User: What surface does this minibinder cover on small ribosomal subunit protein bS6 from a Planctomycetota bacterium?

Target: MADLMPELRGDIEPKPRLYEGMFIVDINRVGTDDRSVKRAVHSLLEKHGAKVLVSTRWAEREFCYPIKKQTRGIYHLVYFECKPEKIAEIKRDCYLSGDILRVMMLRVKRVPDKVALPDGGSLELDKERTTI

Starting binder: GRRYRVEIEDIDDPEIAAILDALARAILERQIDDDDDIEPLGVRILPAPAPFVDGDSIVFYFYLRYADDDDDDPDYERFRVTLRRLDDDQ

Predicted starting complex, target first:
Amino acid sequence: MADLMPELRGDIEPKPRLYEGMFIVDINRVGTDDRSVKRAVHSLLEKHGAKVLVSTRWAEREFCYPIKKQTRGIYHLVYFECKPEKIAEIKRDCYLSGDILRVMMLRVKRVPDKVALPDGGSLELDKERTTI
Amino acid sequence: GRRYRVEIEDIDDPEIAAILDALARAILERQIDDDDDIEPLGVRILPAPAPFVDGDSIVFYFYLRYADDDDDDPDYERFRVTLRRLDDDQ
């Protein structure tokens, strides 16, 4: 069909969608400083063309049972734009990385202005700076 | 018996509350994995990774959607489930 050839230039590719991601970071491999944690998470996302909109520490907590022999980790919250086809690749890279113990990524409608913290407070979300 | 009391914030469906209670206890006791989606009877439940300790409590987050919801317009409800440790005869 002639209509398929012009559309293959990008008009039929899936549009990027907005995702919420919670990354459980191995603090013994990565460290606990914000720059090291962000670098570990953002490199996995940006390798696949994801655009990070918000990136913040949500918590550092003791797990209720060990995960890959770790008893504690950082819960790093990210909102990012990504083509849906890349989500499986990002999850696979997190699994293979060793820096990320667990990850959950959910498609969401919008970036909220704030999120609830595990201690009952709330965290106002700032846009990720482009120069990190 | 169970040594934990369940507390679930902002839930008004007792059948869903009972499911989340049972799932949190099963995850804590390692009977099921918190890394897998769970689909009891038309509800998709996604446990957030790595339930954690908070004092004498264990905190879980679950995301729920009904199976008939539009995949292009996701509408998850998130529930914070707390298993609060009780004395040994509770």
């Amino acid at each position: 069909m002639a209509d398929l050839m012009p559309e293959l230039r990008g008009d039929i590719e899936p549009k990027p969608r907005l995702y919420e991601g919670m990354f459980i970071v191995d603090i013994n491999r990565v460290g606990t400083d914000d720059r090291s944690v962000k670098r570990a998470v953002h490199s996995l996302l940006e390798k696949h063309g994801a655009k990070v909109l918000v990136s913040t520490r949500w918590a550092e907590r003791e797990f209720c049972y060990p995960i890959k022999k770790q008893t504690r980790g950082i819960y790093h919250l990210v909102y990012f734009e990504c083509k849906p086809e890349k989500i499986a690749e990002i999850k696979r890279d997190c699994y293979l990385s060793g820096d990320i113990l667990r990850v959950m990524m959910l498609r969401v409608k919008r970036v909220p202005d704030k999120v609830a913290l595990p201690d009952g407070g709330s965290l106002e979300l700032d846009k990720e700076r482009t120069t990190i | 018996g169970r040594r934990y009391r369940v507390e679930i914030e902002d839930i008004d469906d007792p059948e869903i509350a009972a499911i989340l209670d049972a799932l949190a206890r099963a995850i804590l006791e390692r009977q099921i994995d918190d890394d897998d989606d769970i689909e009891p009877l038309g509800v998709r439940i996604l446990p957030a990774p790595a339930p954690f300790v908070d004092g004498d409590s264990i905190v879980f987050y679950f995301y729920l959607r009904y199976a008939d919801d539009d995949d292009d317009d996701p509408d998850y409800e998130r529930f914070r489930v707390t298993l609060r440790r009780l004395d040994d005869d509770q």

Expert: It covers a sheet face bearing the target's I24, W58, Y75, M104 and L106, plus a loop carrying C64 and Y65. Charged target residues, including E20, R102, R107 and K109, border this largely hydrophobic surface. Every structure and binding outcome here is a computed prediction, and none is measured.

User: The first round edits the binder with D10N, L46V and Y66P. Strand residue L46 grazes the target's M104 and L106, while the others make no lasting contact. What happens?

Expert: The calculation favors the trio, which becomes the baseline. V46 settles against M104 and L106, though binder P49 loses target I24. Valine suits strands and may fit better here, but the credit cannot be divided among the edits.

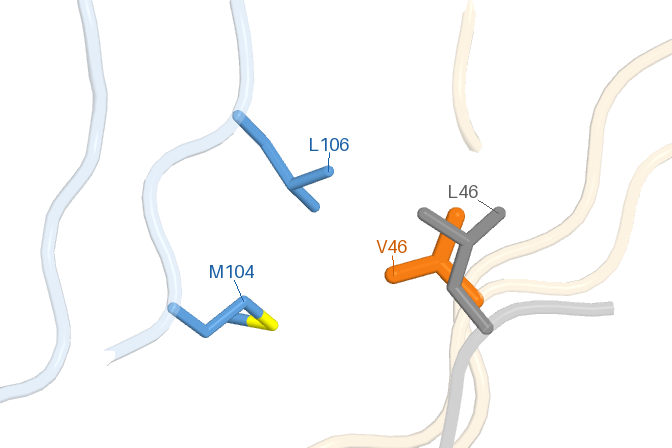
L46V beside the target's M104 and L106, with the old side chain gray, the new one orange and target residues blue. Each close-up shows one of several predicted models, with close polar atoms joined by dashes; the text follows the consensus of the predictions, so the two can differ.

User: Next come I27W, R30L and D75W. Helix residue I27 and loop residue R30 lie against target Y65, and D75 brushes target K109.

Expert: The modelled interaction gets much weaker. W27 hydrogen-bonds to Y65, but L30 and W75 hold no steady contact. Binder D34 loses its bonds to target Y65 and R102, which I32 and D33 take over. The edits seem to rearrange that loop unfavorably.

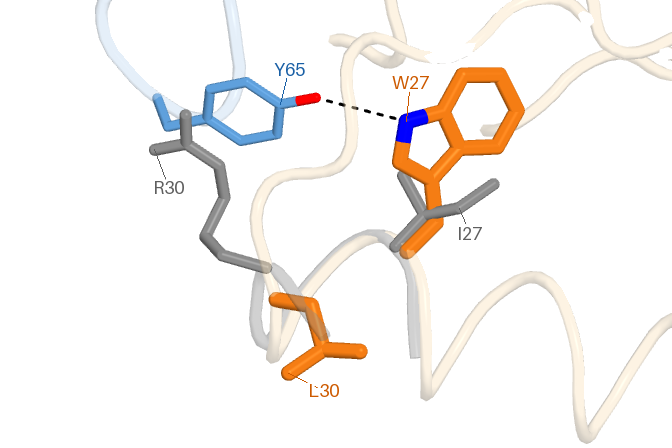
I27W and R30L near the target's Y65.

User: What about D75L alone, replacing that loop aspartate at the edge of target K109?

Expert: It scores below the baseline. L75 finds no steady partner, although binder P74 now meets K109 and D35 meets target R102. A negative charge near the lysine probably helps even without close contact.

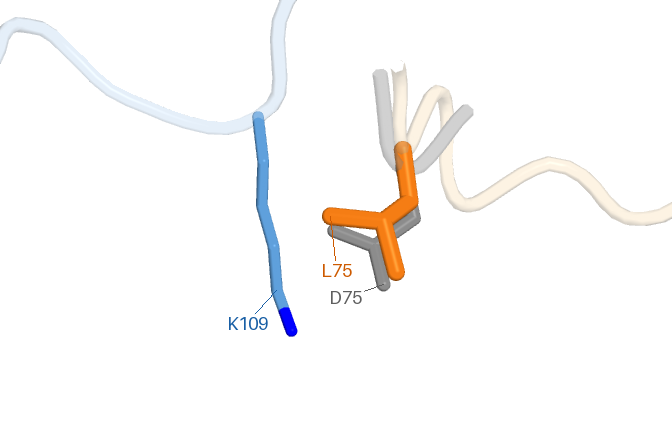
D75L near the target's K109.

User: And V46L with R78V? V46 rests on target M104 and L106, while strand residue R78 skims target W58 and A116.

Expert: This pair is predicted to impair binding. L46 only grazes L106, V78 has no lasting contact, and several neighboring contacts shift. That fits a preference for valine at 46, though losing R78 could also matter.

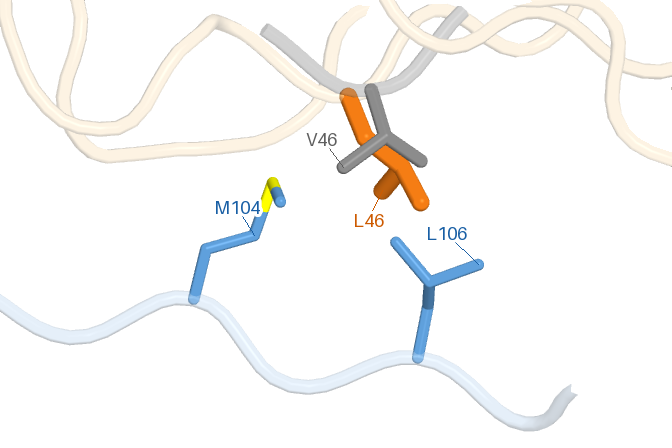
V46L beside the target's M104 and L106.

User: Loop residue D34 lies against target Y65, hydrogen-bonds to it and forms a salt bridge with R102. How does D34E fare?

Expert: Predicted binding is essentially unchanged, so the baseline stays. E34 keeps the hydrogen bond and salt bridge, suggesting that the carboxylate matters more than the side chain's length.

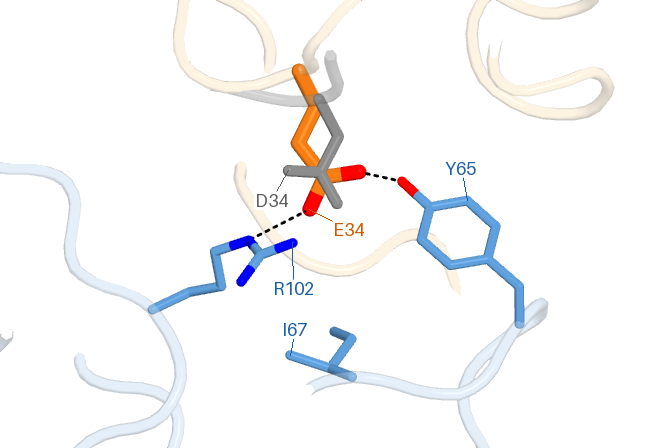
D34E with the target's Y65, I67 and R102.

User: Now F52E, V53Y and Y61V, all in strands. F52 nestles among the target's W58, R61, Y75 and P118, V53 pairs its backbone with E62, and Y61 leans on W58.

Expert: The calculation strongly disfavors them. The binder can no longer be placed reliably, so the new contacts are unknown. Removing aromatic cover from W58 and putting a charge in the phenylalanine's place are plausible causes, but no edit is isolated.

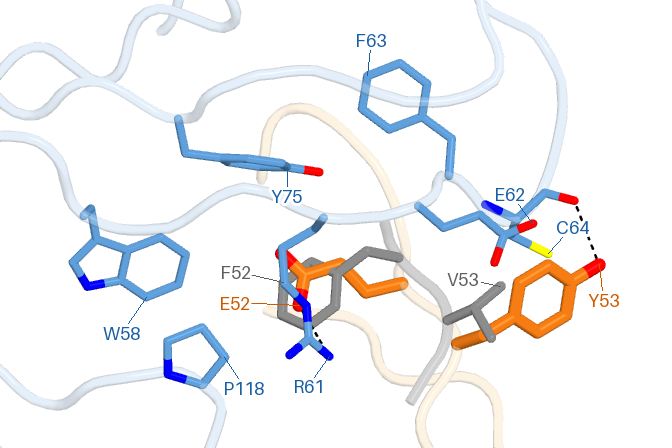
F52E and V53Y with the target's W58, R61, E62, F63, C64, Y75 and P118.

User: Strand residue Y63 hydrogen-bonds to target E20 and covers M104 and L106. What does Y63R do?

Expert: It scores far below the baseline. R63 forms a salt bridge with E20 and still touches L106, but leaves M104. Elsewhere, binder L28 loses target C64. Tyrosine probably suits this spot because it offers a polar tip and a flat hydrophobic ring together, and a charge pair cannot replace the ring.

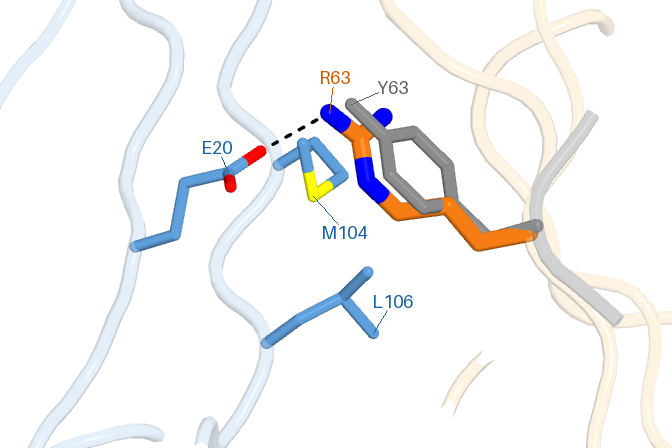
Y63R among the target's E20, M104 and L106.

User: How about Q31R and L41D? Both loop positions lack steady contact with the target.

Expert: Together they are predicted to improve binding, and this becomes the baseline. Neither new residue engages the target, but binder D35 now lies against target R102 and forms a salt bridge with it. The effect may be indirect, through loop shape or overall charge distribution.

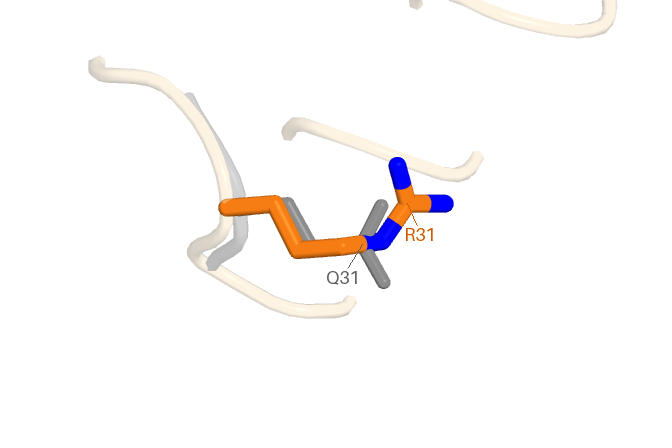
Q31R, with no target residue near enough to be drawn.

User: The next round combines I27Y, D34W and A48M. I27 touches target Y65, D34 bonds to Y65 and R102, and loop residue A48 just reaches M104.

Expert: The modelled interaction gets weaker. M48 contacts target M22 and W58, but Y27 only brushes Y65. W34 rests on R102 without the aspartate's polar bonds, and binder D35 loses its salt bridge too. Stripping R102 of its acidic partners is a likely cost.

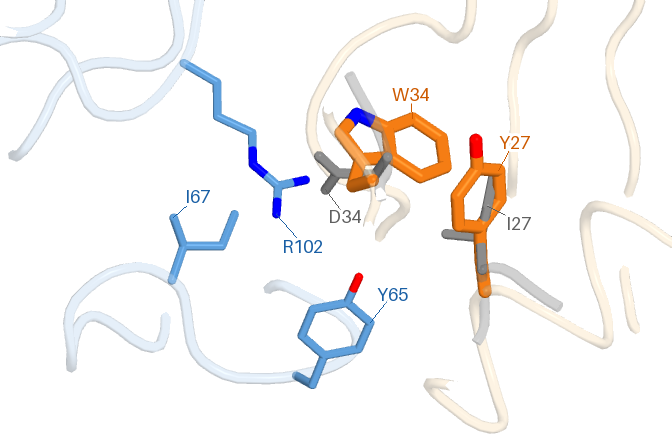
D34W and I27Y near the target's Y65, I67 and R102.

User: What of F52W, R78M and R80H? F52 sits among target W58, R61, Y75 and P118, R78 skims W58 and A116, and strand residue R80 hydrogen-bonds to the backbone of P118.

Expert: This set is disfavored by the calculation. W52 keeps the phenylalanine's partners, while M78 and H80 make no lasting contact. Histidine may be too short to reach P118, though a cost from the other edits remains possible.

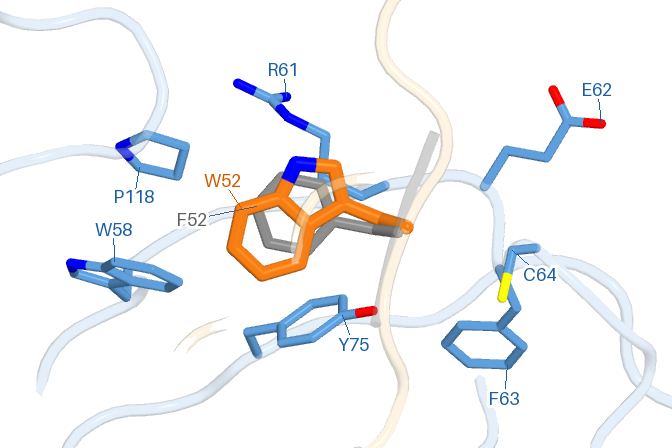
F52W with the target's W58, R61, E62, F63, C64, Y75 and P118.

User: Then R30H and Y76F, in loops. R30 lies against target Y65, and Y76 against L106.

Expert: The pair scores below the baseline. H30 keeps Y65, and F76 keeps L106 while adding target V108. Binder L28 slips off C64 and D34 sits less snugly on Y65, so loosening around that target loop may outweigh the added contact.

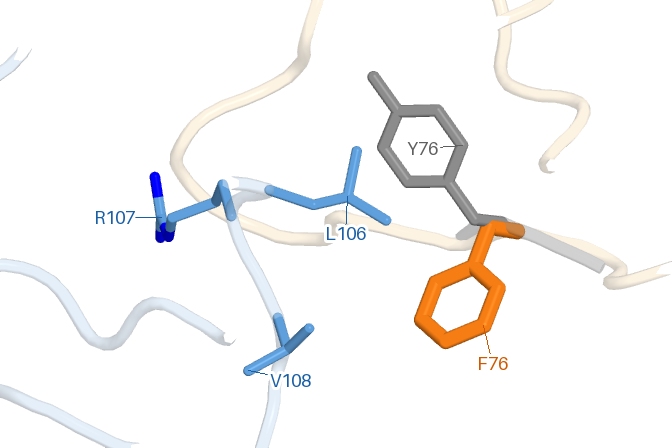
Y76F beside the target's L106, R107 and V108.

User: Consider A50G, I58V and D72E. Loop residue A50 tucks against target I24, F63 and Y75, with a backbone hydrogen bond to Y75. Strand residue I58 touches C64, and loop residue D72 pairs with R107.

Expert: They are predicted to impair binding. V58 still touches C64, and E72 forms salt bridges with target R17 and R107. G50 keeps the backbone bond but loses the side-chain packing. The missing methyl group and glycine's flexibility are reasonable suspects, though neither is tested alone.

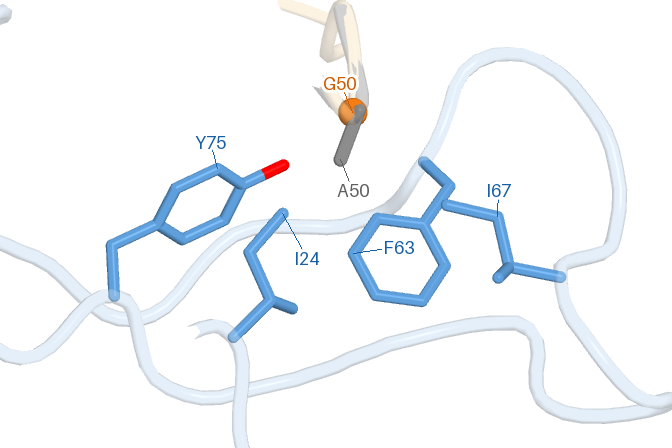
A50G among the target's I24, F63, I67 and Y75.

User: And P49K with D73N? In the binder's loops, P49 rests on target R102 and M104, and D73 on K109.

Expert: The modelled interaction becomes far weaker. K49 touches R102, V103 and M104, and N73 hydrogen-bonds to K109, but binder D35 loses its salt bridge to R102. Both edits make the binder more positive beside basic target residues, and losing proline may also loosen the loop.

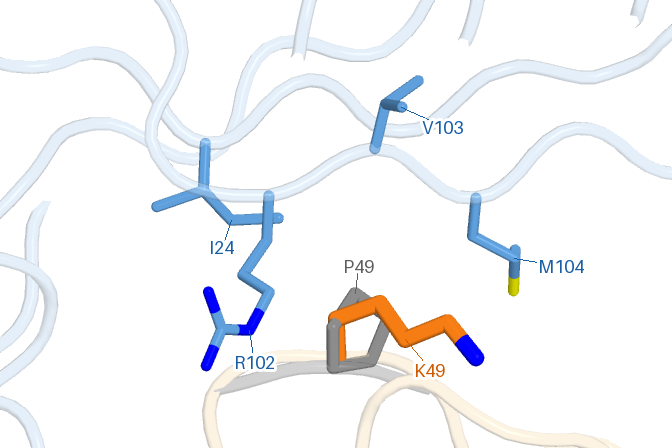
P49K with the target's I24, R102, V103 and M104.

User: What does A48M do by itself? The alanine makes only glancing contact with target M104.

Expert: It is favored by the calculation and joins the baseline. M48 reaches target M22 and W58, so its long, flexible side chain probably fills hydrophobic space that alanine leaves open. This suggests that the earlier setback with A48M came from I27Y, D34W or both.

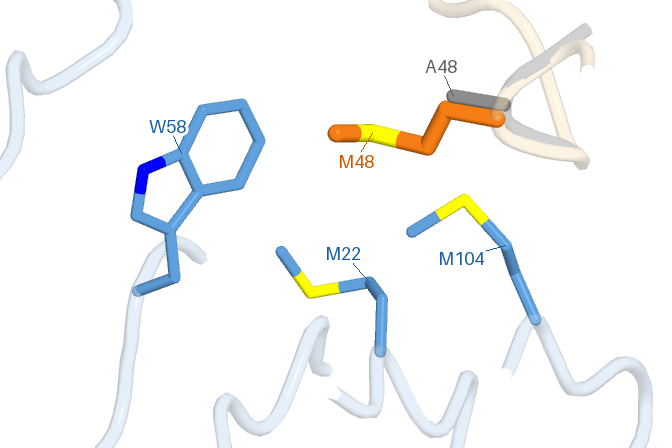
A48M among the target's M22, W58 and M104.

User: How do V6A, I38V and I45V fare? V6 and I45 are in strands, I38 is in a loop, and none steadily touches the target.

Expert: They score level with the baseline and are not kept. The smaller side chains also stay clear of the target, which probably explains the lack of effect.

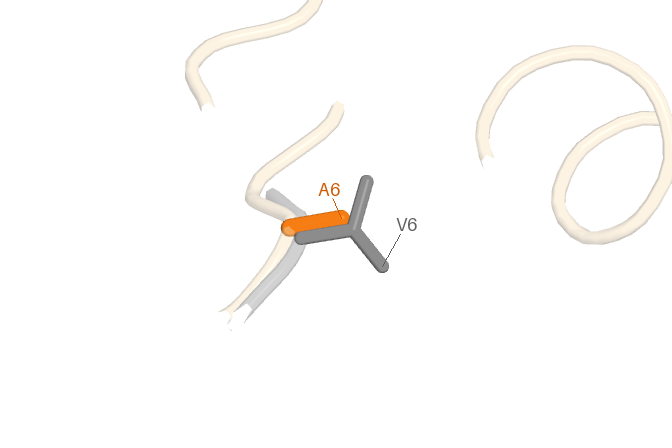
V6A, with no target residue within drawing range.

User: What about R30K and R78K? R30 lies on target Y65, and R78 skims W58 and A116.

Expert: Predicted binding hardly moves, and the baseline stands. K30 only brushes Y65 and K78 has no steady partner, while binder M48 adds contacts with target Y75 and M104. Keeping both positive charges may make these swaps tolerable.

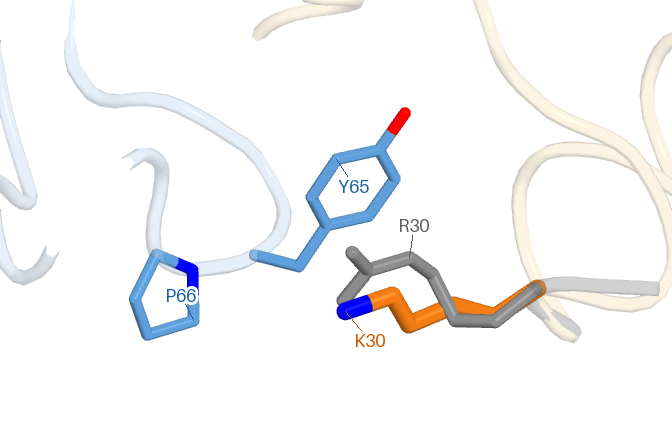
R30K near the target's Y65 and P66.

User: Which design comes out best overall?

Expert: The one carrying D10N, Q31R, L41D, L46V, A48M and Y66P. It scores far above the start, with a confidently predicted interface.

Final binder: GRRYRVEIENIDDPEIAAILDALARAILERRIDDDDDIEPDGVRIVPMPAPFVDGDSIVFYFYLRPADDDDDDPDYERFRVTLRRLDDDQ

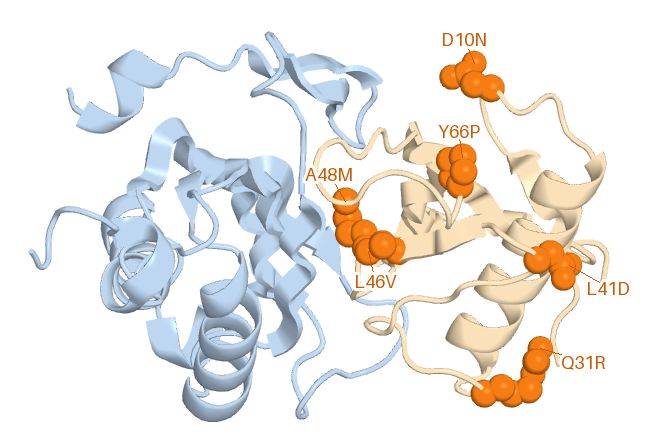
The whole final complex, with the target pale blue, the binder pale orange and side chains that differ from the start as orange spheres.

User: So what does this target want from a binder?

Expert: The predictions favor hydrophobic cover across its sheet. The clearest evidence supports binder M48, reaching target M22 and W58, and binder Y63, covering M104 and L106 while hydrogen-bonding to E20. Combined edits also point to valine at 46, proline at 49, alanine at 50 and aromatic rings at 52 and 61. Binder P51 and V53 supply backbone bonds to target C64 and E62, and R80 reaches the backbone of P118.

Around the rim, the predictions favor acidic side chains: aspartate or glutamate at binder 34, with D35, facing target R102, and the aspartates at 72, 73 and 75 near R107 and K109.

They disfavor trading Y63's ring for a charge or making position 75 hydrophobic. Less certainly, they argue against bulky aromatics at 27 and 34, lysine at 49, and removing the aromatic cover from target W58.